Mutating a nanobody against 1,4-alpha-glucan branching enzyme

The target is 1,4-alpha-glucan branching enzyme, or possibly one domain of it: MTSKTTRDHDTIRNWAEARGGRPSRVQGDRDGGLLRLDFGEPEEALEEIGWDEFFRIFDDRGLEFIYQDHLASGEESRFNRFVRTD

The starting binder is this nanobody, with residues numbered sequentially along each chain: QVQLQESGGGLVQPGGSLRLSCAASGDVASLWEVGWYRQSPGKQRELVATIDIFDDTDHVYSVKGRFTISRENAKNAWYLQMNSLKPEDTGVYYCHALNFLRIKSWGQGTQVTVSS

Computed backbone of the complex, before any changes:
Amino acid sequence: MTSKTTRDHDTIRNWAEARGGRPSRVQGDRDGGLLRLDFGEPEEALEEIGWDEFFRIFDDRGLEFIYQDHLASGEESRFNRFVRTD
Amino acid sequence: QVQLQESGGGLVQPGGSLRLSCAASGDVASLWEVGWYRQSPGKQRELVATIDIFDDTDHVYSVKGRFTISRENAKNAWYLQMNSLKPEDTGVYYCHALNFLRIKSWGQGTQVTVSS
């Protein structure tokens, strides 16, 4: 079981949507630009945004997406991180 | 499956400092991210800062440079050092943990009041 890294927008979107993840940013932090994927019940601290805006912030912040397809058990993983490349 | 307990809140004057602590028990090995959230009167609960198992941190803009999240693995504890406190930092601060399955756990909260 290994993690993967990508900056490809389609890869990120397809991975997230397959797992019910929604593109979000931290609520009320307009200048911070902190991105998250929100799964399950909408989290109060997150604000859902469109994929276009999500990827604009992602590119502007120089981020990478680190993710895992499956857990050791074989179940789908929701493990994901957004990390700055510097 | 993880129990979180906050401490360190209190009343402090503007410009003062406080250090919040979050102690975790239970299935702590499964945790992948811990964060601090706050809820001011009349507002929704909002993120303040996060730290993951790789020690990568995020802080919201309004606290950047003033607040620092950290962790102490030997004690299963996380901290929020709050410096240069302002009245707008007043609220209930909650510890929040996320495990690798993205199951969320919340503490009960600790009150921080910044008032002259």

Every structure here is modeled, and every verdict on binding is a prediction rather than a measurement.

If the binder is given Phe54→Tyr, it will likely bind the target about as well as before. Phe54, in the binder's CDR2 loop, rests against the target's Arg81. Tyrosine, the same ring with a hydroxyl added, keeps that contact and also reaches the target's Phe79. The added contact brings no clear benefit, so the starting design remains the incumbent, the best design so far and the base for the next mutant.

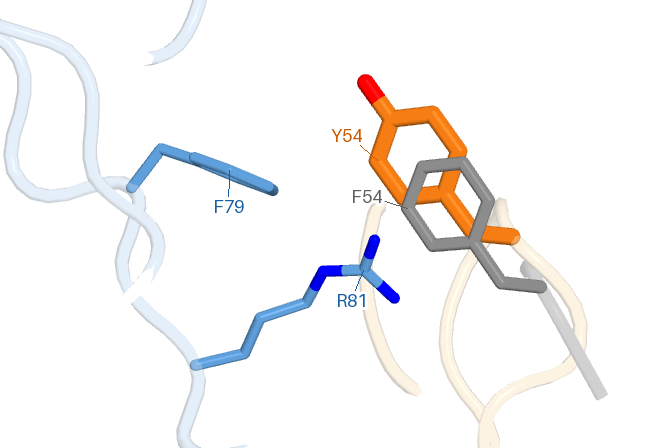
Phe54→Tyr beside the target's Phe79 and Arg81, with the old side chain in gray, the new one in orange and target residues in blue. The close-ups each come from a single predicted structure, whose polar contacts are dashed; the discussion ignores those that don't recur across predictions.

With Trp32→Phe, this binder is predicted to grip the target better. Trp32, in CDR1, lies across the target's Phe79, Asn80 and Arg81. Phenylalanine gives up Asn80 but stays against Phe79 and Arg81. A smaller aromatic ring may sit more comfortably on this patch, even though it touches less of it. This mutant becomes the incumbent.

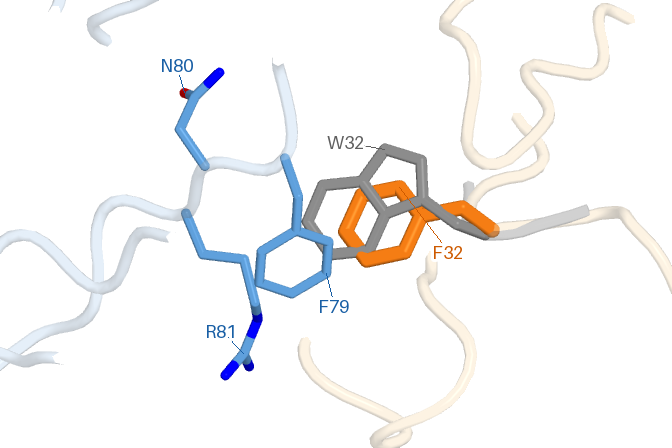
Trp32→Phe with the target's Phe79, Asn80 and Arg81.

Binding after Glu33→Ile and Thr50→Ser is predicted to be far weaker. Both original residues face the target's Arg36: Glu33 in CDR1 just grazes it, and Thr50 in CDR2 hydrogen bonds to it. The mutant cannot be placed reliably on the target, so its contacts are unknown. Removing a negative charge and trimming a hydrogen bonding partner may leave the arginine poorly accommodated, but the two effects cannot be separated. Neither mutation is kept.

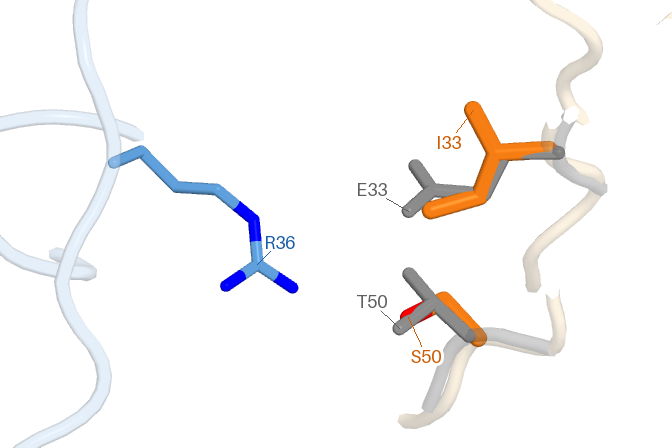
Glu33→Ile and Thr50→Ser near the target's Arg36, with the mutant laid onto the incumbent's pose.

For this binder, Asp58→Glu is expected to hinder binding. Asp58, in CDR2, leans on the target's Leu34 and forms a salt bridge with its Arg36. Glutamate does both as well, so the contacts do not explain the decline. Perhaps its extra methylene makes the same pairing more strained or more costly to hold still. Asp58 stays.

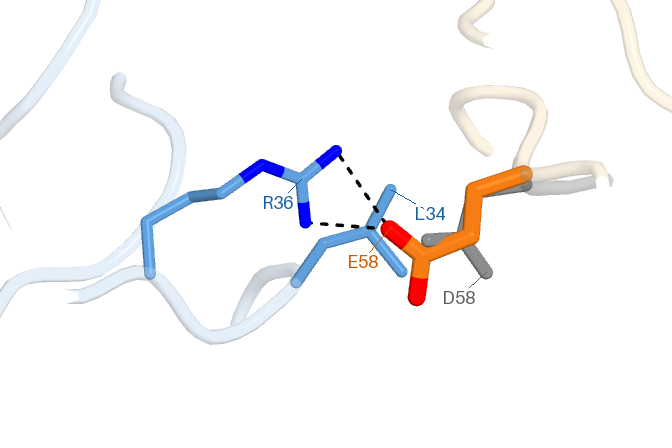
Asp58→Glu next to the target's Leu34 and Arg36.

If the binder is given Asp56→Ile and Arg102→Asp, it will likely bind the target much as it already does. In CDR2, position 56 trades a salt bridge with the target's Arg81 for nonpolar contact with its Val83. In CDR3, position 102 stays against the target's Phe39 and Arg78 despite the reversed charge.

Nearby, the target's Arg81 gains a salt bridge from the binder's Glu33 and packing from its Asp52, while losing touch with its Phe54. The binder's Tyr61 leaves the target's Asp31 and hydrogen bonds to the neighboring Arg30. These gains and losses may cancel, and the incumbent is unchanged.

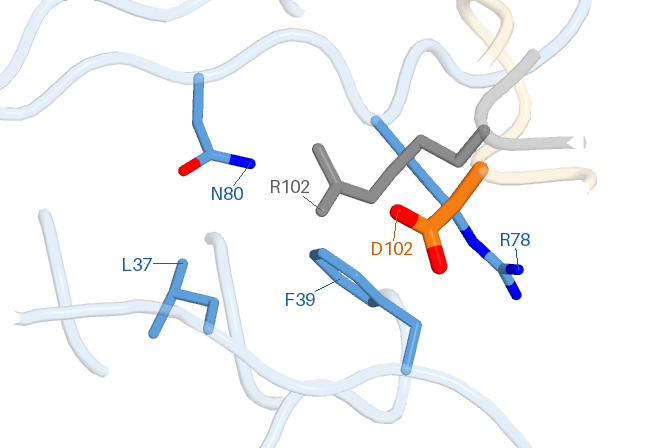
Arg102→Asp among the target's Leu37, Phe39, Arg78 and Asn80.

With Phe54→Glu, this binder is expected to grip the target about the same. In the incumbent, this CDR2 ring touches the target's Phe79 and Arg81, whereas glutamate touches only Arg81. An acid beside an arginine looks attractive, but no salt bridge appears in the model. General electrostatic attraction might make up for the lost ring contact. The mutation is not carried forward.

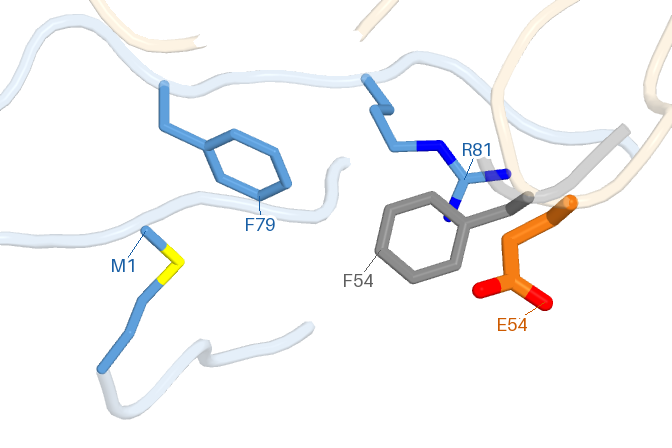
Phe54→Glu with the target's Met1, Phe79 and Arg81.

Binding after Phe32→Leu is computed to be weaker. Leucine keeps the CDR1 contact with the target's Phe79 but does not reach its Arg81. Elsewhere, the binder's Phe100 comes away from the target's Phe79, and its framework Gln44 from the target's Glu44. Being hydrophobic seems insufficient here, and a flat ring may support the surrounding packing better than a branched chain. Phe32 is retained.

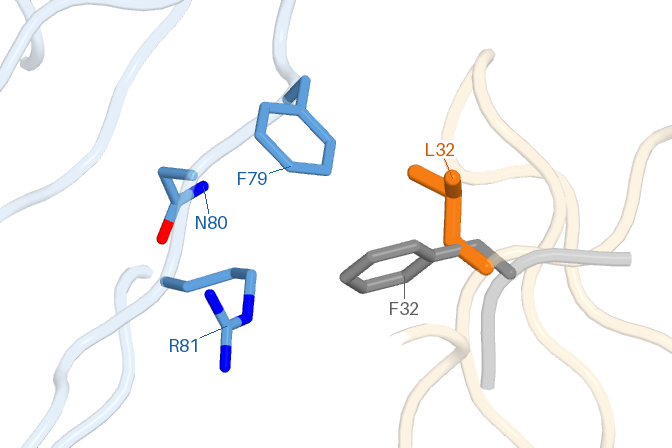
Phe32→Leu beside the target's Phe79, Asn80 and Arg81.

For this binder, Phe54→His is predicted to hinder binding severely. Phenylalanine lies against the target's Phe79 and Arg81, but the histidine mutant yields no trustworthy bound arrangement to compare with it. Tyrosine and glutamate are both tolerated at this CDR2 position, so added polarity alone is a poor explanation, and the cause remains unclear. The incumbent stands.

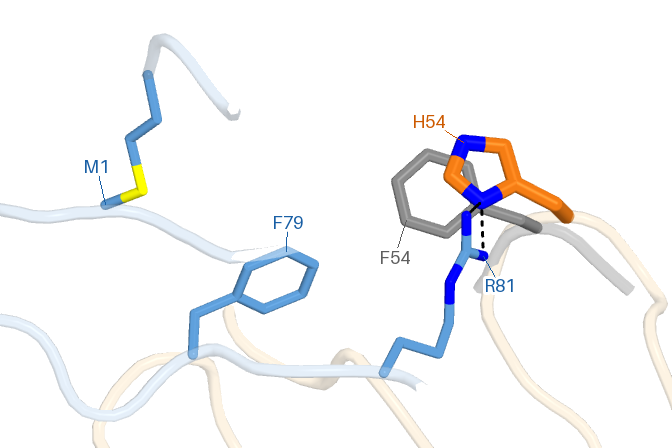
Phe54→His near the target's Met1, Phe79 and Arg81.

If the binder is given Phe100→Ser, it will likely bind the target worse. Phe100, in CDR3, presses its ring against the target's Phe79, while the small, polar serine only skims the target's Leu71, Arg78 and Phe79. A new hydrogen bond from the binder's Lys104 to the backbone of the target's Glu41 apparently cannot repay the lost nonpolar packing. Phe100 stays.

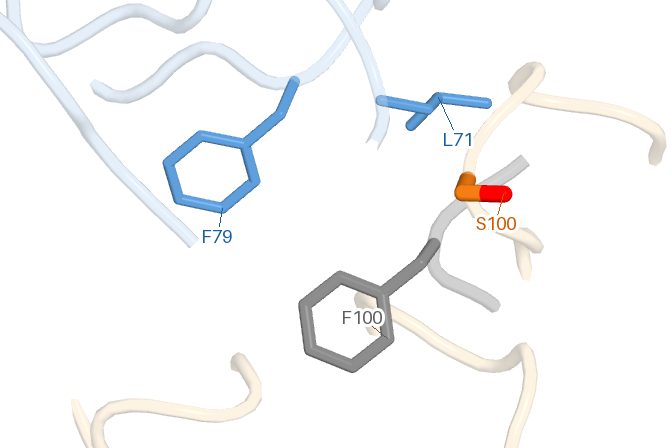
Phe100→Ser with the target's Leu71 and Phe79.

With Ala29→Pro and Arg102→Asn, this binder is predicted to grip the target better. Position 29, in CDR1, has no lasting contact with the target before or after. In CDR3, Asn102 lies against the target's Phe39 and Arg78, as arginine did. The differences arise around them: the binder's Phe100 gains a backbone-to-backbone hydrogen bond with the target's Arg78, and its Leu101 meets the target's Glu75. Meanwhile, the binder's Phe32 and Tyr61 part from the target's Arg81 and Asp31, respectively.

Proline may stiffen CDR1, and a shorter, neutral side chain may let CDR3 settle closer, but neither mutation is tested alone. Both enter the new incumbent.

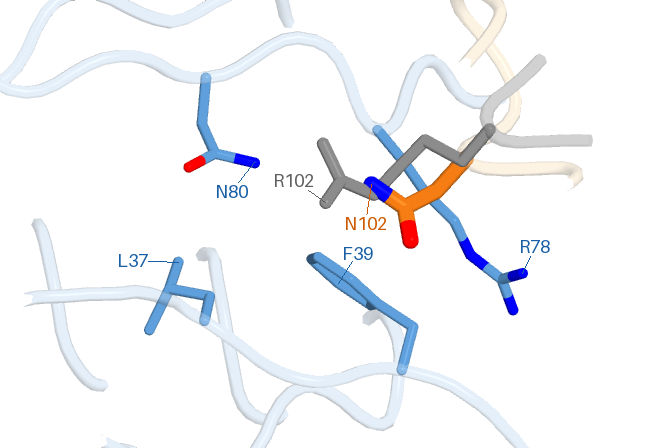
Arg102→Asn among the target's Leu37, Phe39, Arg78 and Asn80.

Binding after Lys104→Arg is modeled as stronger. Lys104, in CDR3, forms a salt bridge with the target's Glu43. Arginine still rests on Glu43 but pairs its charge with the target's Asp38, and the binder's framework Arg45 takes up a salt bridge with Glu43. Arginine's longer reach and broad charged tip probably let the binder engage more of this acidic patch. Arg104 is carried forward.

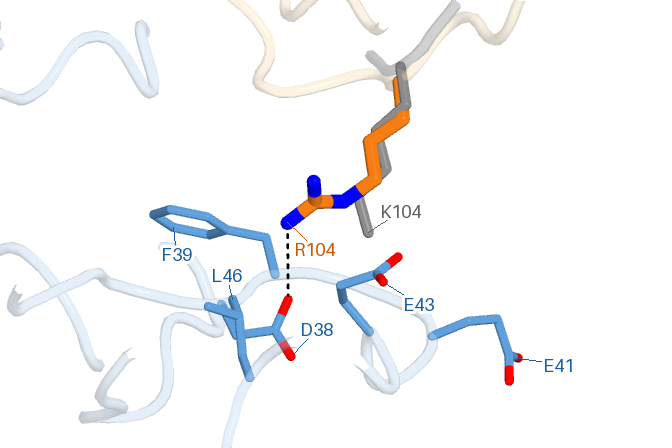
Lys104→Arg with the target's Asp38, Phe39, Glu41, Glu43 and Leu46.

For this binder, Phe54→Gln is expected to help binding. The CDR2 phenylalanine now touches the target's Met1, Phe79 and Arg81, whereas glutamine makes no persistent contact. The binder's Tyr61 also loses its packing against the target's Arg30, and its Leu101 loses a backbone hydrogen bond to the target's Arg78. These losses do not explain an improvement, although a flexible, neutral side chain may be easy to leave in water. This mutant becomes the incumbent.

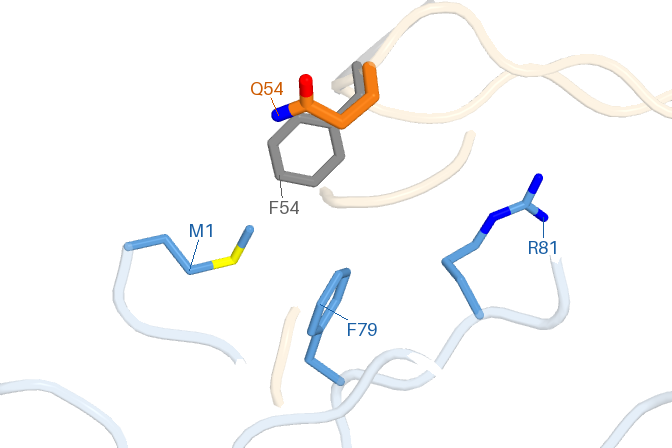
Phe54→Gln near the target's Met1, Phe79 and Arg81.

If the binder is given Asn102→Gln, it will likely bind the target far worse. Glutamine preserves the CDR3 contacts with the target's Phe39 and Arg78 and adds a hydrogen bond to the backbone of Arg78. The binder's Leu101 even regains its backbone hydrogen bond to that residue. Nothing in these contacts accounts for the drop, a reminder that extra hydrogen bonds in a model need not mean a better design. Asn102 stays.

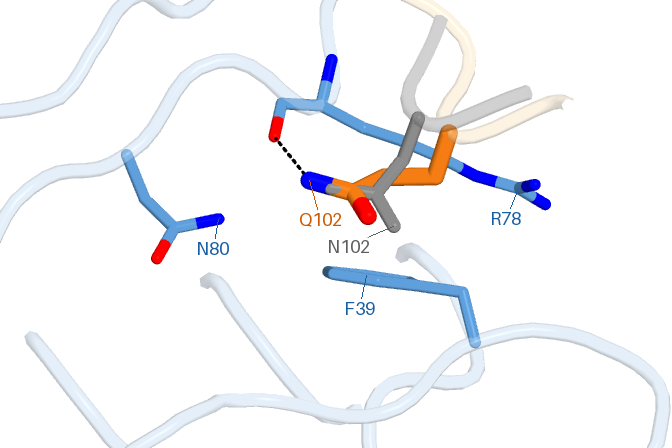
Asn102→Gln beside the target's Phe39, Arg78 and Asn80.

With Phe32→Asn, this binder is predicted to grip the target much more weakly. Both side chains touch the target's Phe79 from CDR1, but a small polar amide offers that ring little nonpolar surface and is costly to pull out of water. Together with the tryptophan and leucine results, this suggests a preference for an aromatic ring of modest size. The incumbent keeps Phe32.

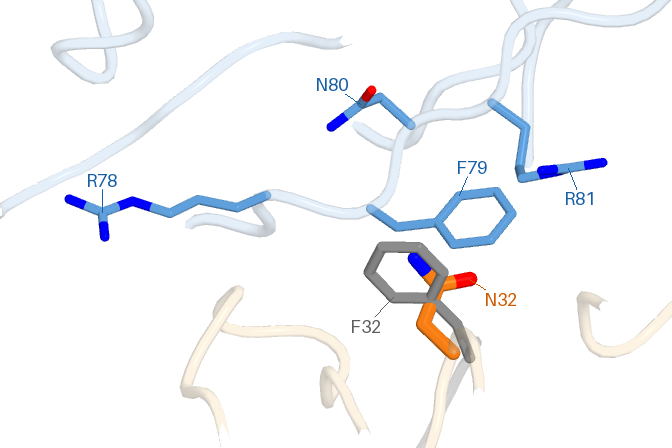
Phe32→Asn with the target's Arg78, Phe79, Asn80 and Arg81.

Binding after Leu101→Tyr and Arg104→Lys, both in CDR3, is computed to be far weaker. Leu101 nestles against the target's Leu71 and Glu75, while the bulkier tyrosine touches its Met1 instead. Lysine gives up the salt bridge to the target's Asp38 and pairs with its Glu41 and Glu43. The binder's Arg45 loses its salt bridge to Glu43, along with its packing and backbone hydrogen bond to the target's Glu44.

The return to lysine undoes an earlier gain and probably contributes, but tyrosine's share is unknown. Both mutations are dropped.

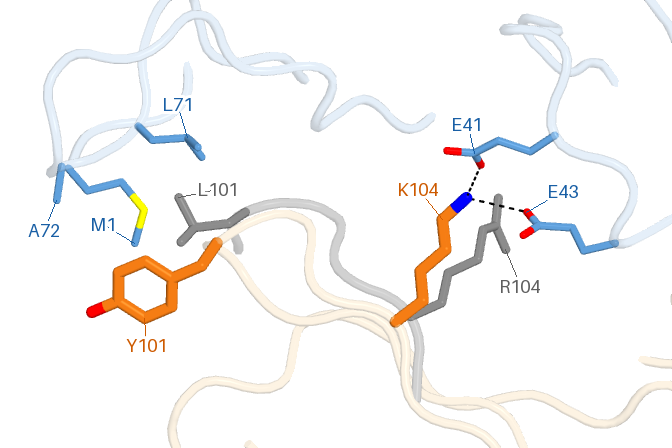
Leu101→Tyr and Arg104→Lys with the target's Met1, Glu41, Glu43, Leu71 and Ala72, showing the old binder laid onto the new pose.

For this binder, Phe100→Asp is predicted to hinder binding greatly. In the incumbent, this CDR3 residue covers the target's Leu71 and Phe79, and its backbone hydrogen bonds to the target's backbone at Arg78 and Phe79. Aspartate retains only the Leu71 contact, though the binder's Ile53 now reaches Phe79. As with serine, a small polar group seems ill suited to this greasy patch, and the ring may also help hold the backbone in place. Phe100 is retained.

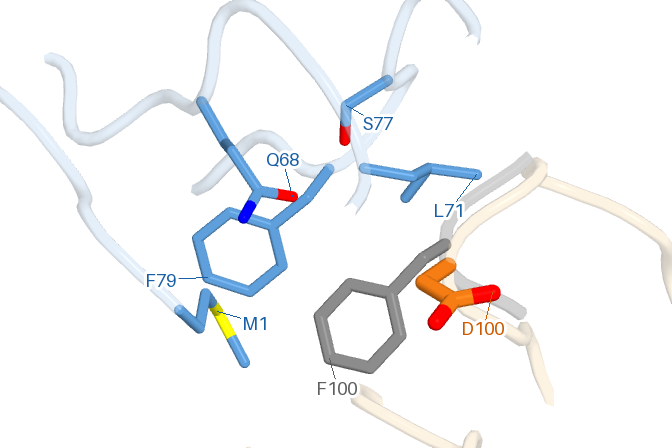
Phe100→Asp among the target's Met1, Gln68, Leu71, Ser77 and Phe79.

If the binder is given Thr57→Asp and Leu101→Ala, it will likely bind the target far worse. Thr57, in CDR2, has no stable contact in the incumbent, while Leu101, in CDR3, sits against the target's Leu71 and Glu75. The mutant's placement is too uncertain to read new contacts from. Shortening leucine plausibly removes useful packing, but the added charge at position 57 could also be responsible. Neither mutation is kept.

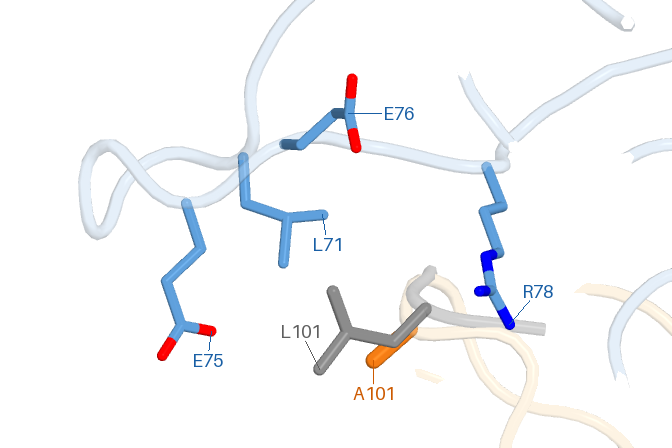
Leu101→Ala near the target's Leu71, Glu75, Glu76 and Arg78.

The best design overall carries Ala29→Pro, Trp32→Phe, Phe54→Gln, Arg102→Asn and Lys104→Arg. Its interface is modeled with confidence, and it is predicted to bind far better than the starting nanobody: QVQLQESGGGLVQPGGSLRLSCAASGDVPSLFEVGWYRQSPGKQRELVATIDIQDDTDHVYSVKGRFTISRENAKNAWYLQMNSLKPEDTGVYYCHALNFLNIRSWGQGTQVTVSS

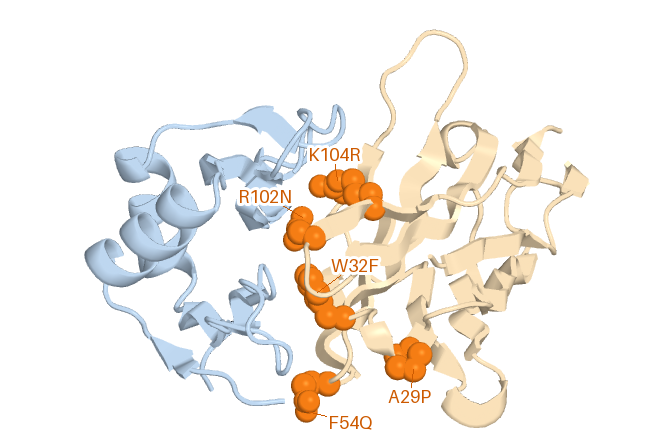
The whole final complex, with the target in pale blue, the binder in pale orange and side chains that differ from the start as orange spheres.

The predictions favor a binder that covers the target's nonpolar patch at Phe79 and Leu71. Phenylalanine is the best residue tried at binder positions 32 and 100, with the latter also pairing backbone to backbone with the target. Beside it, the favored design puts Leu101 against the target's Leu71 and Glu75, and Asn102 against its Phe39 and Arg78, although the evidence for leucine comes only from double mutants.

Around that patch, they favor complementary charges. The binder's Glu33 and Asp58, joined by a hydrogen bond from Thr50, meet the target's Arg36. Its Asp52 and Asp56 meet the target's Arg81, though Asp56 appears replaceable in a double mutant. Its Arg104 and Arg45 answer the target's acidic Asp38, Glu43 and Glu44. Framework residues Tyr37, Leu47, Val60 and Tyr61 add contacts whose importance is untested.

The predictions argue against small polar residues at binder positions 32 and 100, histidine at 54, and changing Glu33 and Thr50 together to isoleucine and serine. Position 54 does best with a glutamine that has no steady hold on the target. Even conservative swaps deserve caution, since the models prefer aspartate to glutamate at 58, asparagine to glutamine at 102, and arginine to lysine at 104.